# Nanobody substitutions against a Bradyrhizobium response regulator

The target, a response regulator from Bradyrhizobium: MSGAVRVLVVEDEALICTSIEDAVVKSGFEACSVDSGEAALSTFLDGREGCRALLTEVNLGDGISGWGLARQIREITPNFPVVYMTSASAPD

The starting nanobody, numbered sequentially along its chain: QVQLVESGGGLVQAEGSLRLSCLVSGDDLSNYLVGWYRQAPGKQREFVARITSSGSTKYADSVRGRFTISKDNSKKTLYLQMGSLQPEDTAVYYCRLYSDYGYWGQGTQVTVSS

Here is the predicted structure of the unmutated complex.
Amino acid sequence: MSGAVRVLVVEDEALICTSIEDAVVKSGFEACSVDSGEAALSTFLDGREGCRALLTEVNLGDGISGWGLARQIREITPNFPVVYMTSASAPD
Amino acid sequence: QVQLVESGGGLVQAEGSLRLSCLVSGDDLSNYLVGWYRQAPGKQREFVARITSSGSTKYADSVRGRFTISKDNSKKTLYLQMGSLQPEDTAVYYCRLYSDYGYWGQGTQVTVSS
């Protein structure tokens, strides 16, 4: 879709990722999804996808976290929009 | 604290080879994206090569086919094998670790004479 804002979606569970992608597309955006913080950072650094925002899980397993990912992206693009997600239940 | 120390730079004739090393201390490179950048006098620092935790690589167009990035997780060391060196490869080479903070090394000078 020409001119649509592309969102970098970071989610390591495939079914959840598909659900998030559907919601992003329904909201009028394009989704560029990856399953790790490392892959997200590679995608951002490559610049080919033209992503304008980050939608990321906080906990991404081993390696760089969603917090670290956002920090690294914002060192390059200080006002880059970031939304954090969690699939965990609400805390007690 | 995390430190990255580059070594292996030097003076080399055109068409020659060098191998750069980057030792990571205070952290582990096995779970992170790591890479090499370079900066020539009067120019901006530019990407050279990256390697993922699983070993997938990416290269700048200017070095593809001539340089090879690799790593040894047990030695906490990142490598750059540079072949077919040309004068335009002259630069300070830096390694970078993409943990939750981005870390840079101090750099190692590579000078390629014609």

All structures and binding effects here are computed estimates that only experiments could confirm.

## The three CDR loops

The first variant made S53R in the nanobody's CDR2, where serine hydrogen-bonded to target E38 through both backbone and side chain. Predicted binding was sharply reduced, so the starting design stayed the current lead. No reliable pose emerged. Although arginine complements glutamate's charge, it was probably too long for such a close contact.

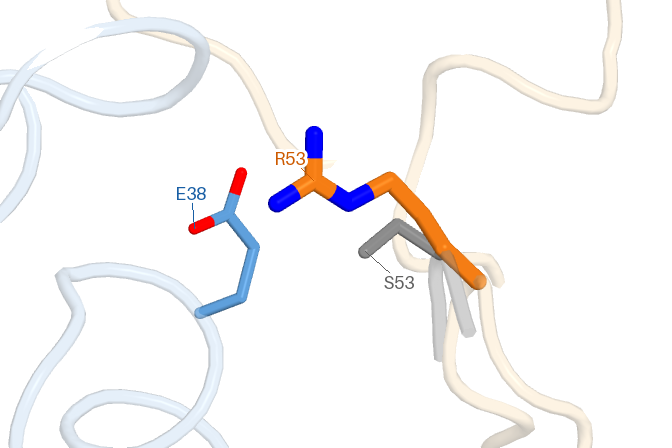
S53R beside target E38, with the old side chain gray, the new one orange and target residues blue. In every panel, a dashed line is a polar contact in that particular model; the text counts only contacts that most of the models share.

In CDR3, D100Y replaced an aspartate that hydrogen-bonded to the backbone and side chain of target S65 and rested against G68. The variant came out far behind in the prediction and could not be placed with confidence. A bulky ring presumably could not reproduce the compact carboxylate's hydrogen bonds.

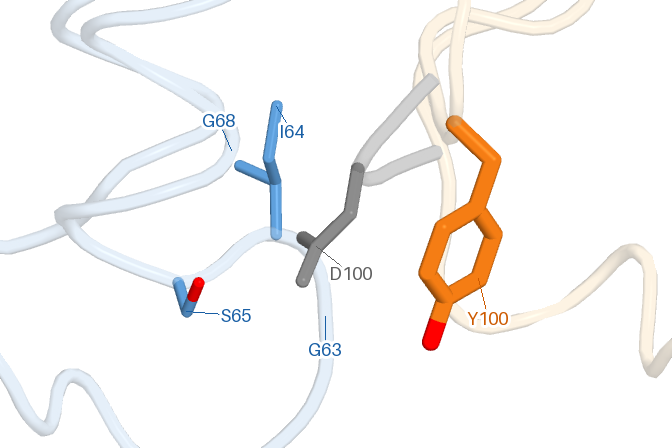
D100Y laid onto the earlier pose, with target G63, I64, S65 and G68.

L33F changed a CDR1 leucine that lay against target L41 and made a backbone hydrogen bond to E38. By the model, it was much less likely to bind, and its pose was uncertain. Both side chains are hydrophobic, so shape may have been the difficulty.

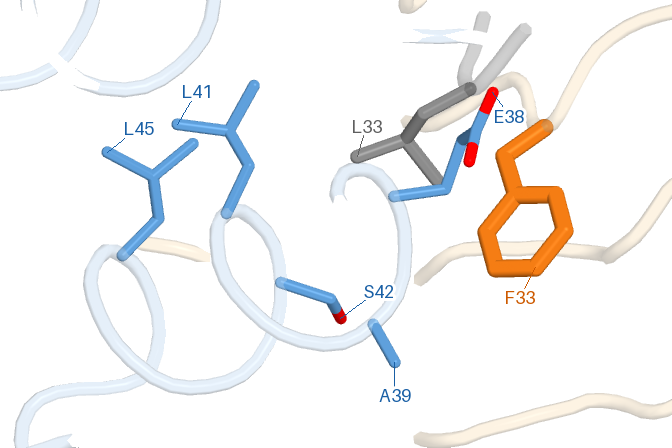
L33F with target E38, A39, L41, S42 and L45.

R50F removed a CDR2 arginine that leaned on target L45 and formed a salt bridge with D46. Predicted binding was reduced. Phenylalanine touched target S42 and L45 but could not pair with D46, which likely contributed. Elsewhere, nanobody Y32 lost contact with target I64, and nanobody Y101 with target R71.

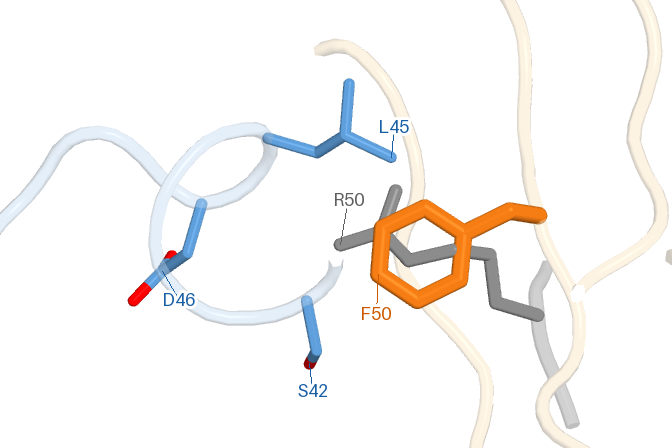
R50F with target S42, L45 and D46.

R96H altered a CDR3 arginine that hydrogen-bonded to target Q72 and formed a salt bridge with E75. It came out behind in the prediction, without a dependable pose. Histidine is shorter and mostly uncharged at neutral pH, so it probably made a poor partner for the glutamate.

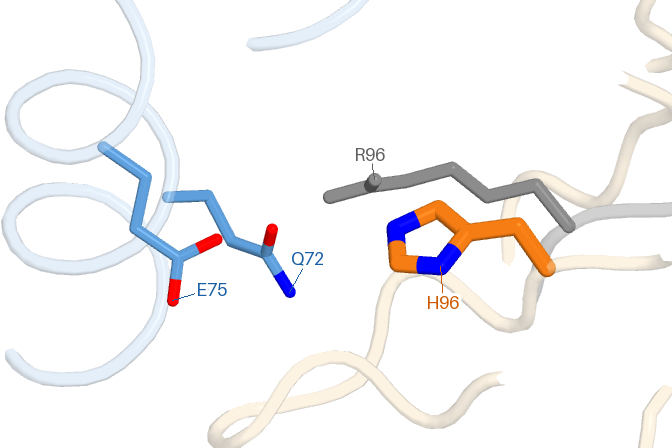
R96H with target Q72 and E75.

D100P returned to the aspartate that bonded to target S65. This variant was far less likely to bind, by the model, which found no convincing placement. Proline has no side-chain hydrogen-bonding group and restricts the backbone, and either feature could have disrupted the contact.

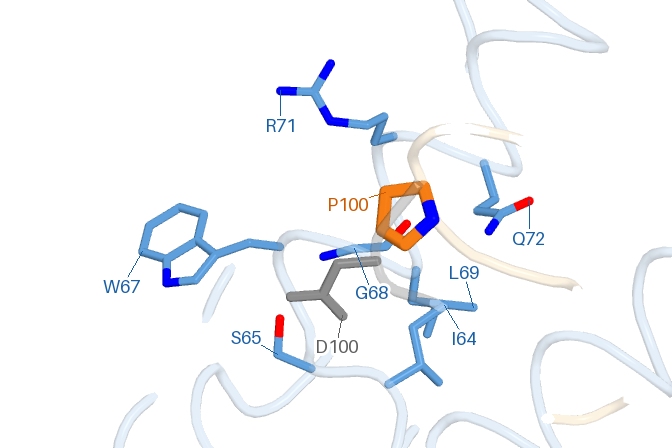
D100P laid onto the earlier pose, with target I64, S65, W67, G68, L69, R71 and Q72.

## Around the edges of the site

K58D reversed the charge of a CDR2 lysine that formed a salt bridge with target D46 but also sat near the positive R48. Predicted binding was reduced. The aspartate made no lasting target contact, and nanobody R50 lost its own bridge to D46, although nanobody Y98 gained contact with target Q72. Pairing with D46 apparently mattered more than relieving repulsion from R48.

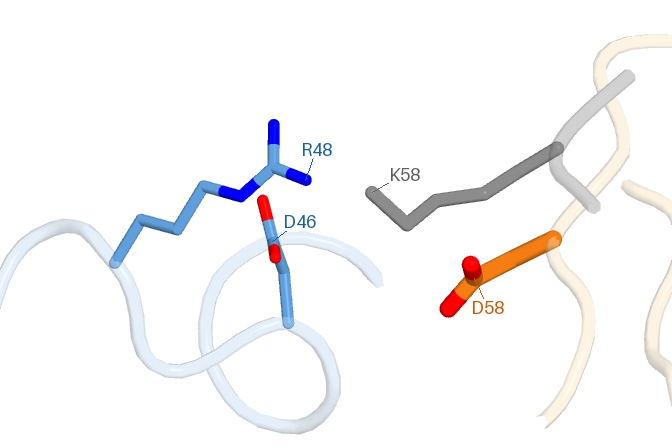
K58D with target D46 and R48.

N31Y enlarged a CDR1 residue that only grazed target D62 and G63. Predicted binding was essentially unchanged, and the substitution was not kept. Tyrosine settled against D62, while nanobody K58 lost its salt bridge with target D46, so gain and loss may have cancelled.

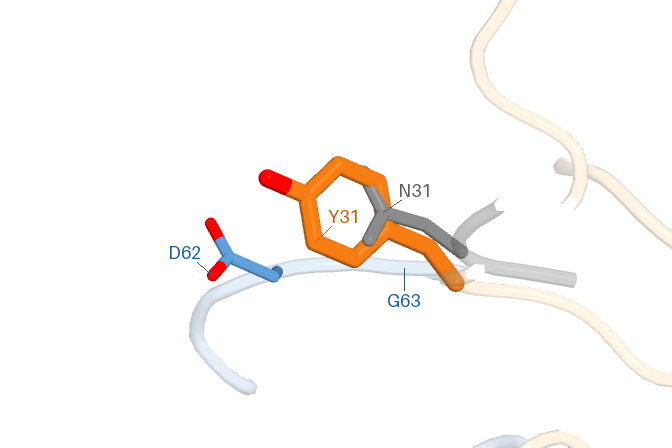
N31Y with target D62 and G63.

Y101W exchanged the CDR3 ring that lay against target R71. The variant came out about level in the prediction, leaving the starting design as the current lead. Tryptophan made the same contact, suggesting that either aromatic face could sit against the arginine and that extra size added little.

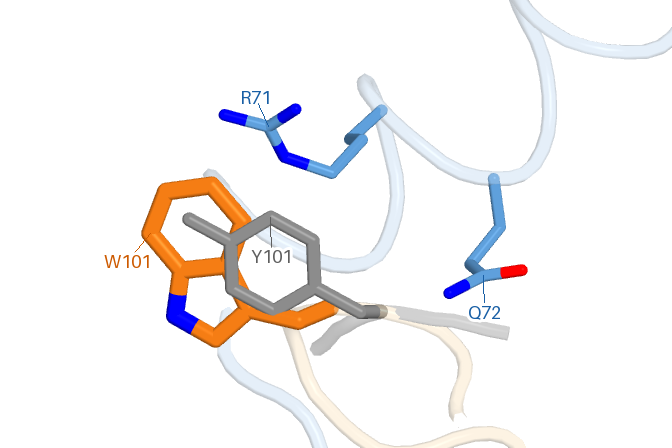
Y101W with target R71 and Q72.

## The contacts along the target's helices

R50K put lysine in place of the arginine that contacted target L45 and D46. Predicted binding was greatly reduced, and no trustworthy pose remained. Charge alone evidently did not suffice: arginine's reach and flat guanidinium group may have served both target residues at once. The contacts did not explain why lysine fared worse than phenylalanine.

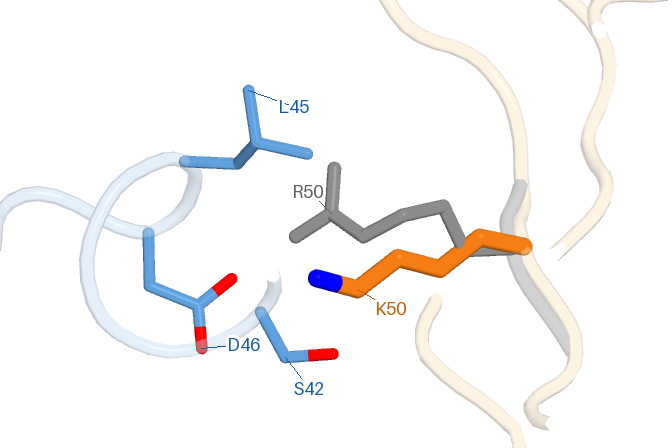
R50K laid onto the earlier pose, with target S42, L45 and D46.

Y98N shrank a CDR3 tyrosine that covered target L41 and L45. By the model, the variant was much less likely to bind, and its position on the target was unresolved. A small polar amide probably left these leucines without the broad nonpolar surface the ring had supplied.

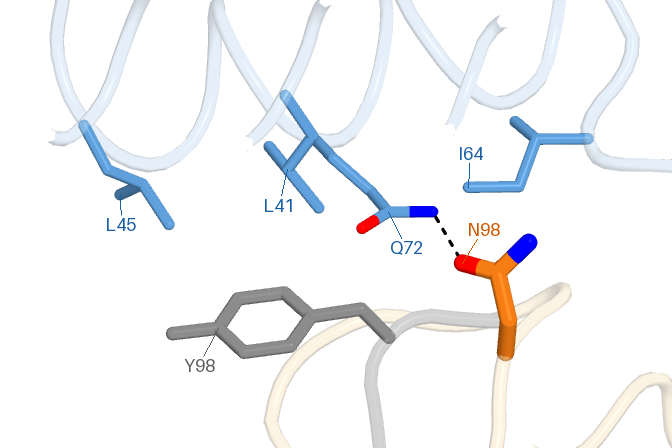
Y98N with target L41, L45, I64 and Q72.

R96N shortened the side chain that reached target Q72 and E75. It came out far behind in the prediction, with no secure pose. Asparagine can form hydrogen bonds but, like histidine, likely lacked the length and positive charge needed here.

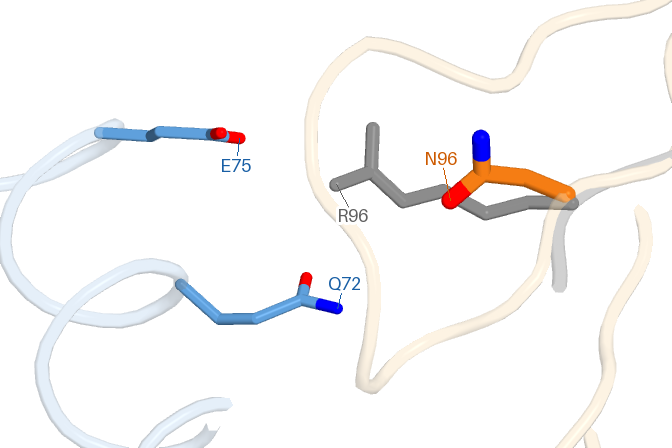
R96N laid onto the earlier pose, with target Q72 and E75.

## CDR3 and the flanking loops

D100G removed the side chain that bonded to target S65 and touched G68. Predicted binding was strongly reduced, and the model could not settle on a pose. With large, rigid and minimal replacements all faring badly, the shared cause was probably loss of the aspartate's hydrogen bonds.

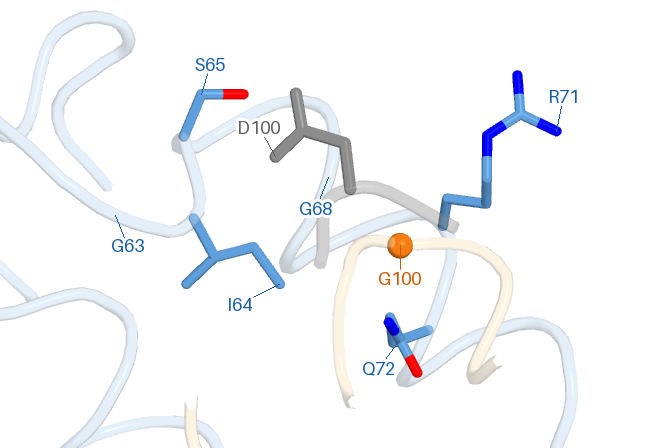
D100G laid onto the earlier pose, with target G63, I64, S65, G68, R71 and Q72.

G102L added a side chain to a CDR3 glycine that just brushed target Q72. Predicted binding was improved, and this variant became the current lead. Leucine nestled against target R71, Q72 and E75, and nanobody Y98 also gained contact with Q72. These long polar side chains have nonpolar stems, and leucine probably filled unused space against them.

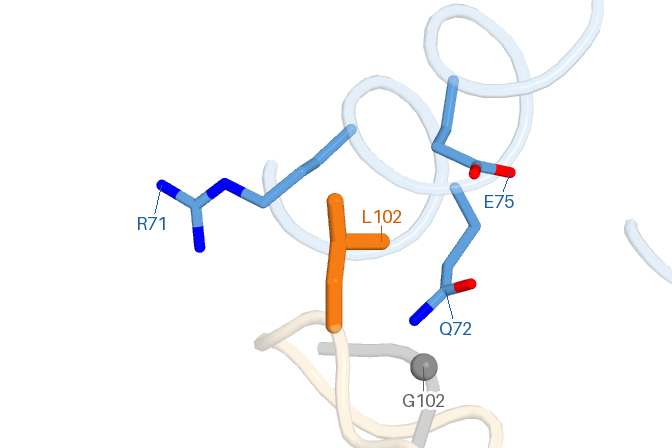
G102L with target R71, Q72 and E75.

On this new background, S53Y replaced the serine hydrogen-bonded to target E38. The variant was far less likely to bind than the current lead, by the model, and had no reliable pose. Tyrosine also carries a hydroxyl, but much farther from the backbone. As with arginine, the side chain was probably too large to preserve the close bonds.

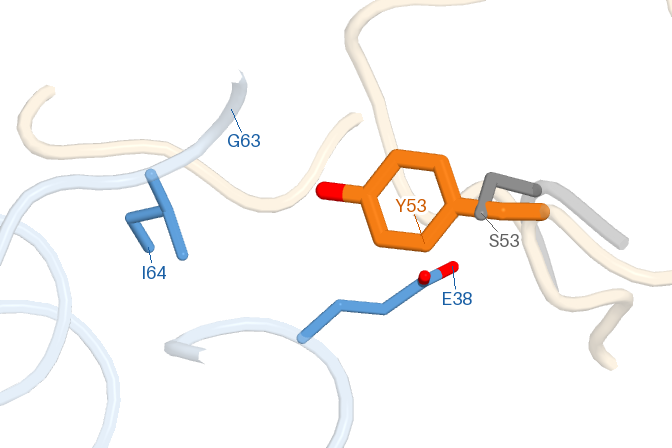
S53Y laid onto the earlier pose, with target E38, G63 and I64.

R96K substituted lysine for the arginine engaging target Q72 and E75. It came out ahead in the prediction and became the current lead, carrying G102L with it. Lysine kept both the hydrogen bond and the salt bridge, consistent with a need for a long, positive side chain. The contacts did not explain its advantage over arginine.

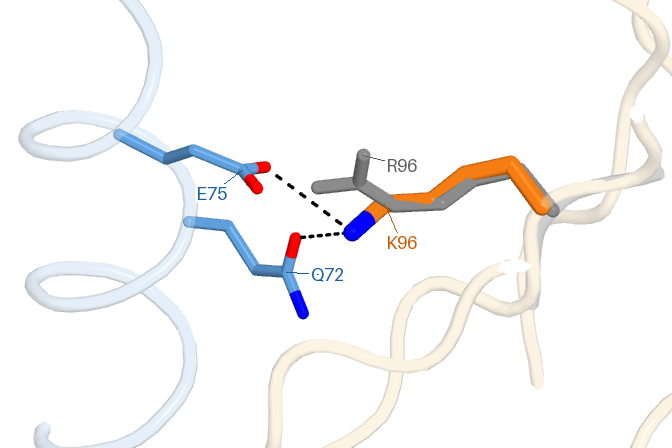
R96K with target Q72 and E75.

Y98R was made in this double mutant, where the tyrosine touched target L41, L45 and Q72. Predicted binding was greatly reduced, and the pose became uncertain. Arginine offered size but would have brought a charge against the leucines. Together with asparagine, it suggested that this patch favored a broad, mostly nonpolar side chain.

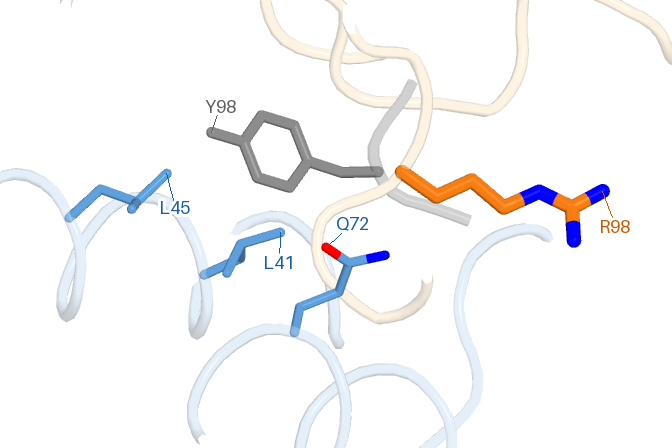
Y98R laid onto the earlier pose, with target L41, L45 and Q72.

L33V shortened the CDR1 leucine, which in the current lead only lightly touched target E38, L41, S42 and L45. The variant came out far behind in the prediction and could not be confidently positioned. Such light contacts did not account for the loss. Since both larger and smaller hydrophobic residues fared badly, leucine's shape may have supported the surrounding loops.

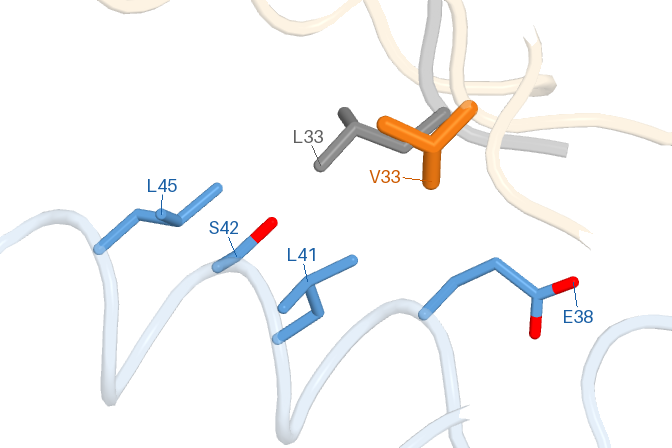
L33V with target E38, L41, S42 and L45.

## The interface as a whole

The best design carried G102L and R96K: QVQLVESGGGLVQAEGSLRLSCLVSGDDLSNYLVGWYRQAPGKQREFVARITSSGSTKYADSVRGRFTISKDNSKKTLYLQMGSLQPEDTAVYYCKLYSDYLYWGQGTQVTVSS

By the model, it was far more likely to bind than the starting nanobody, and its interface was confidently predicted. It also showed backbone hydrogen bonds from nanobody D100 to target R71 and from nanobody Y101 to target Q72, plus a hydrogen bond from framework W104 to target E75.

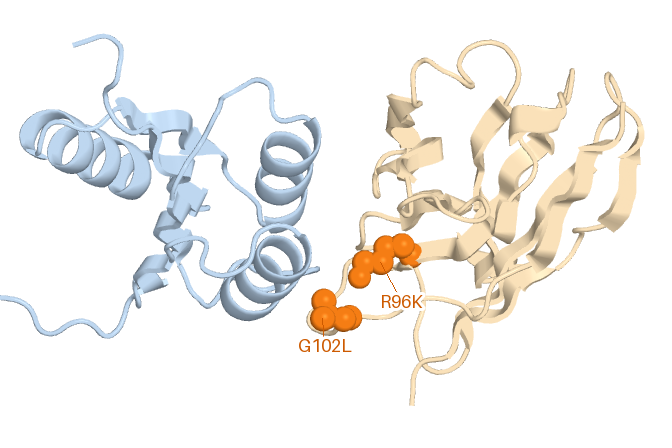
The final complex, with the target pale blue, the nanobody pale orange and the side chains from R96K and G102L as orange spheres.

The predictions favored a binder that met the target's acidic residues with particular partners: serine at nanobody position 53 for E38, arginine at 50 and lysine at 58 for D46, and a long positive side chain at 96, preferably lysine, for Q72 and E75. They also favored aspartate at 100 for target S65, tyrosine at 98 over target L41 and L45, leucine at 102 against target R71, Q72 and E75, and retaining leucine at 33. Position 101 accepted tyrosine or tryptophan, and 31 accepted asparagine or tyrosine.

The predictions argued against bulk at 53, a negative charge at 58, shorter neutral residues at 96, strongly polar residues at 98 and loss of the carboxylate at 100. Even conservative substitutions needed checking individually, since replacing arginine with lysine improved predicted binding at 96 but greatly reduced it at 50.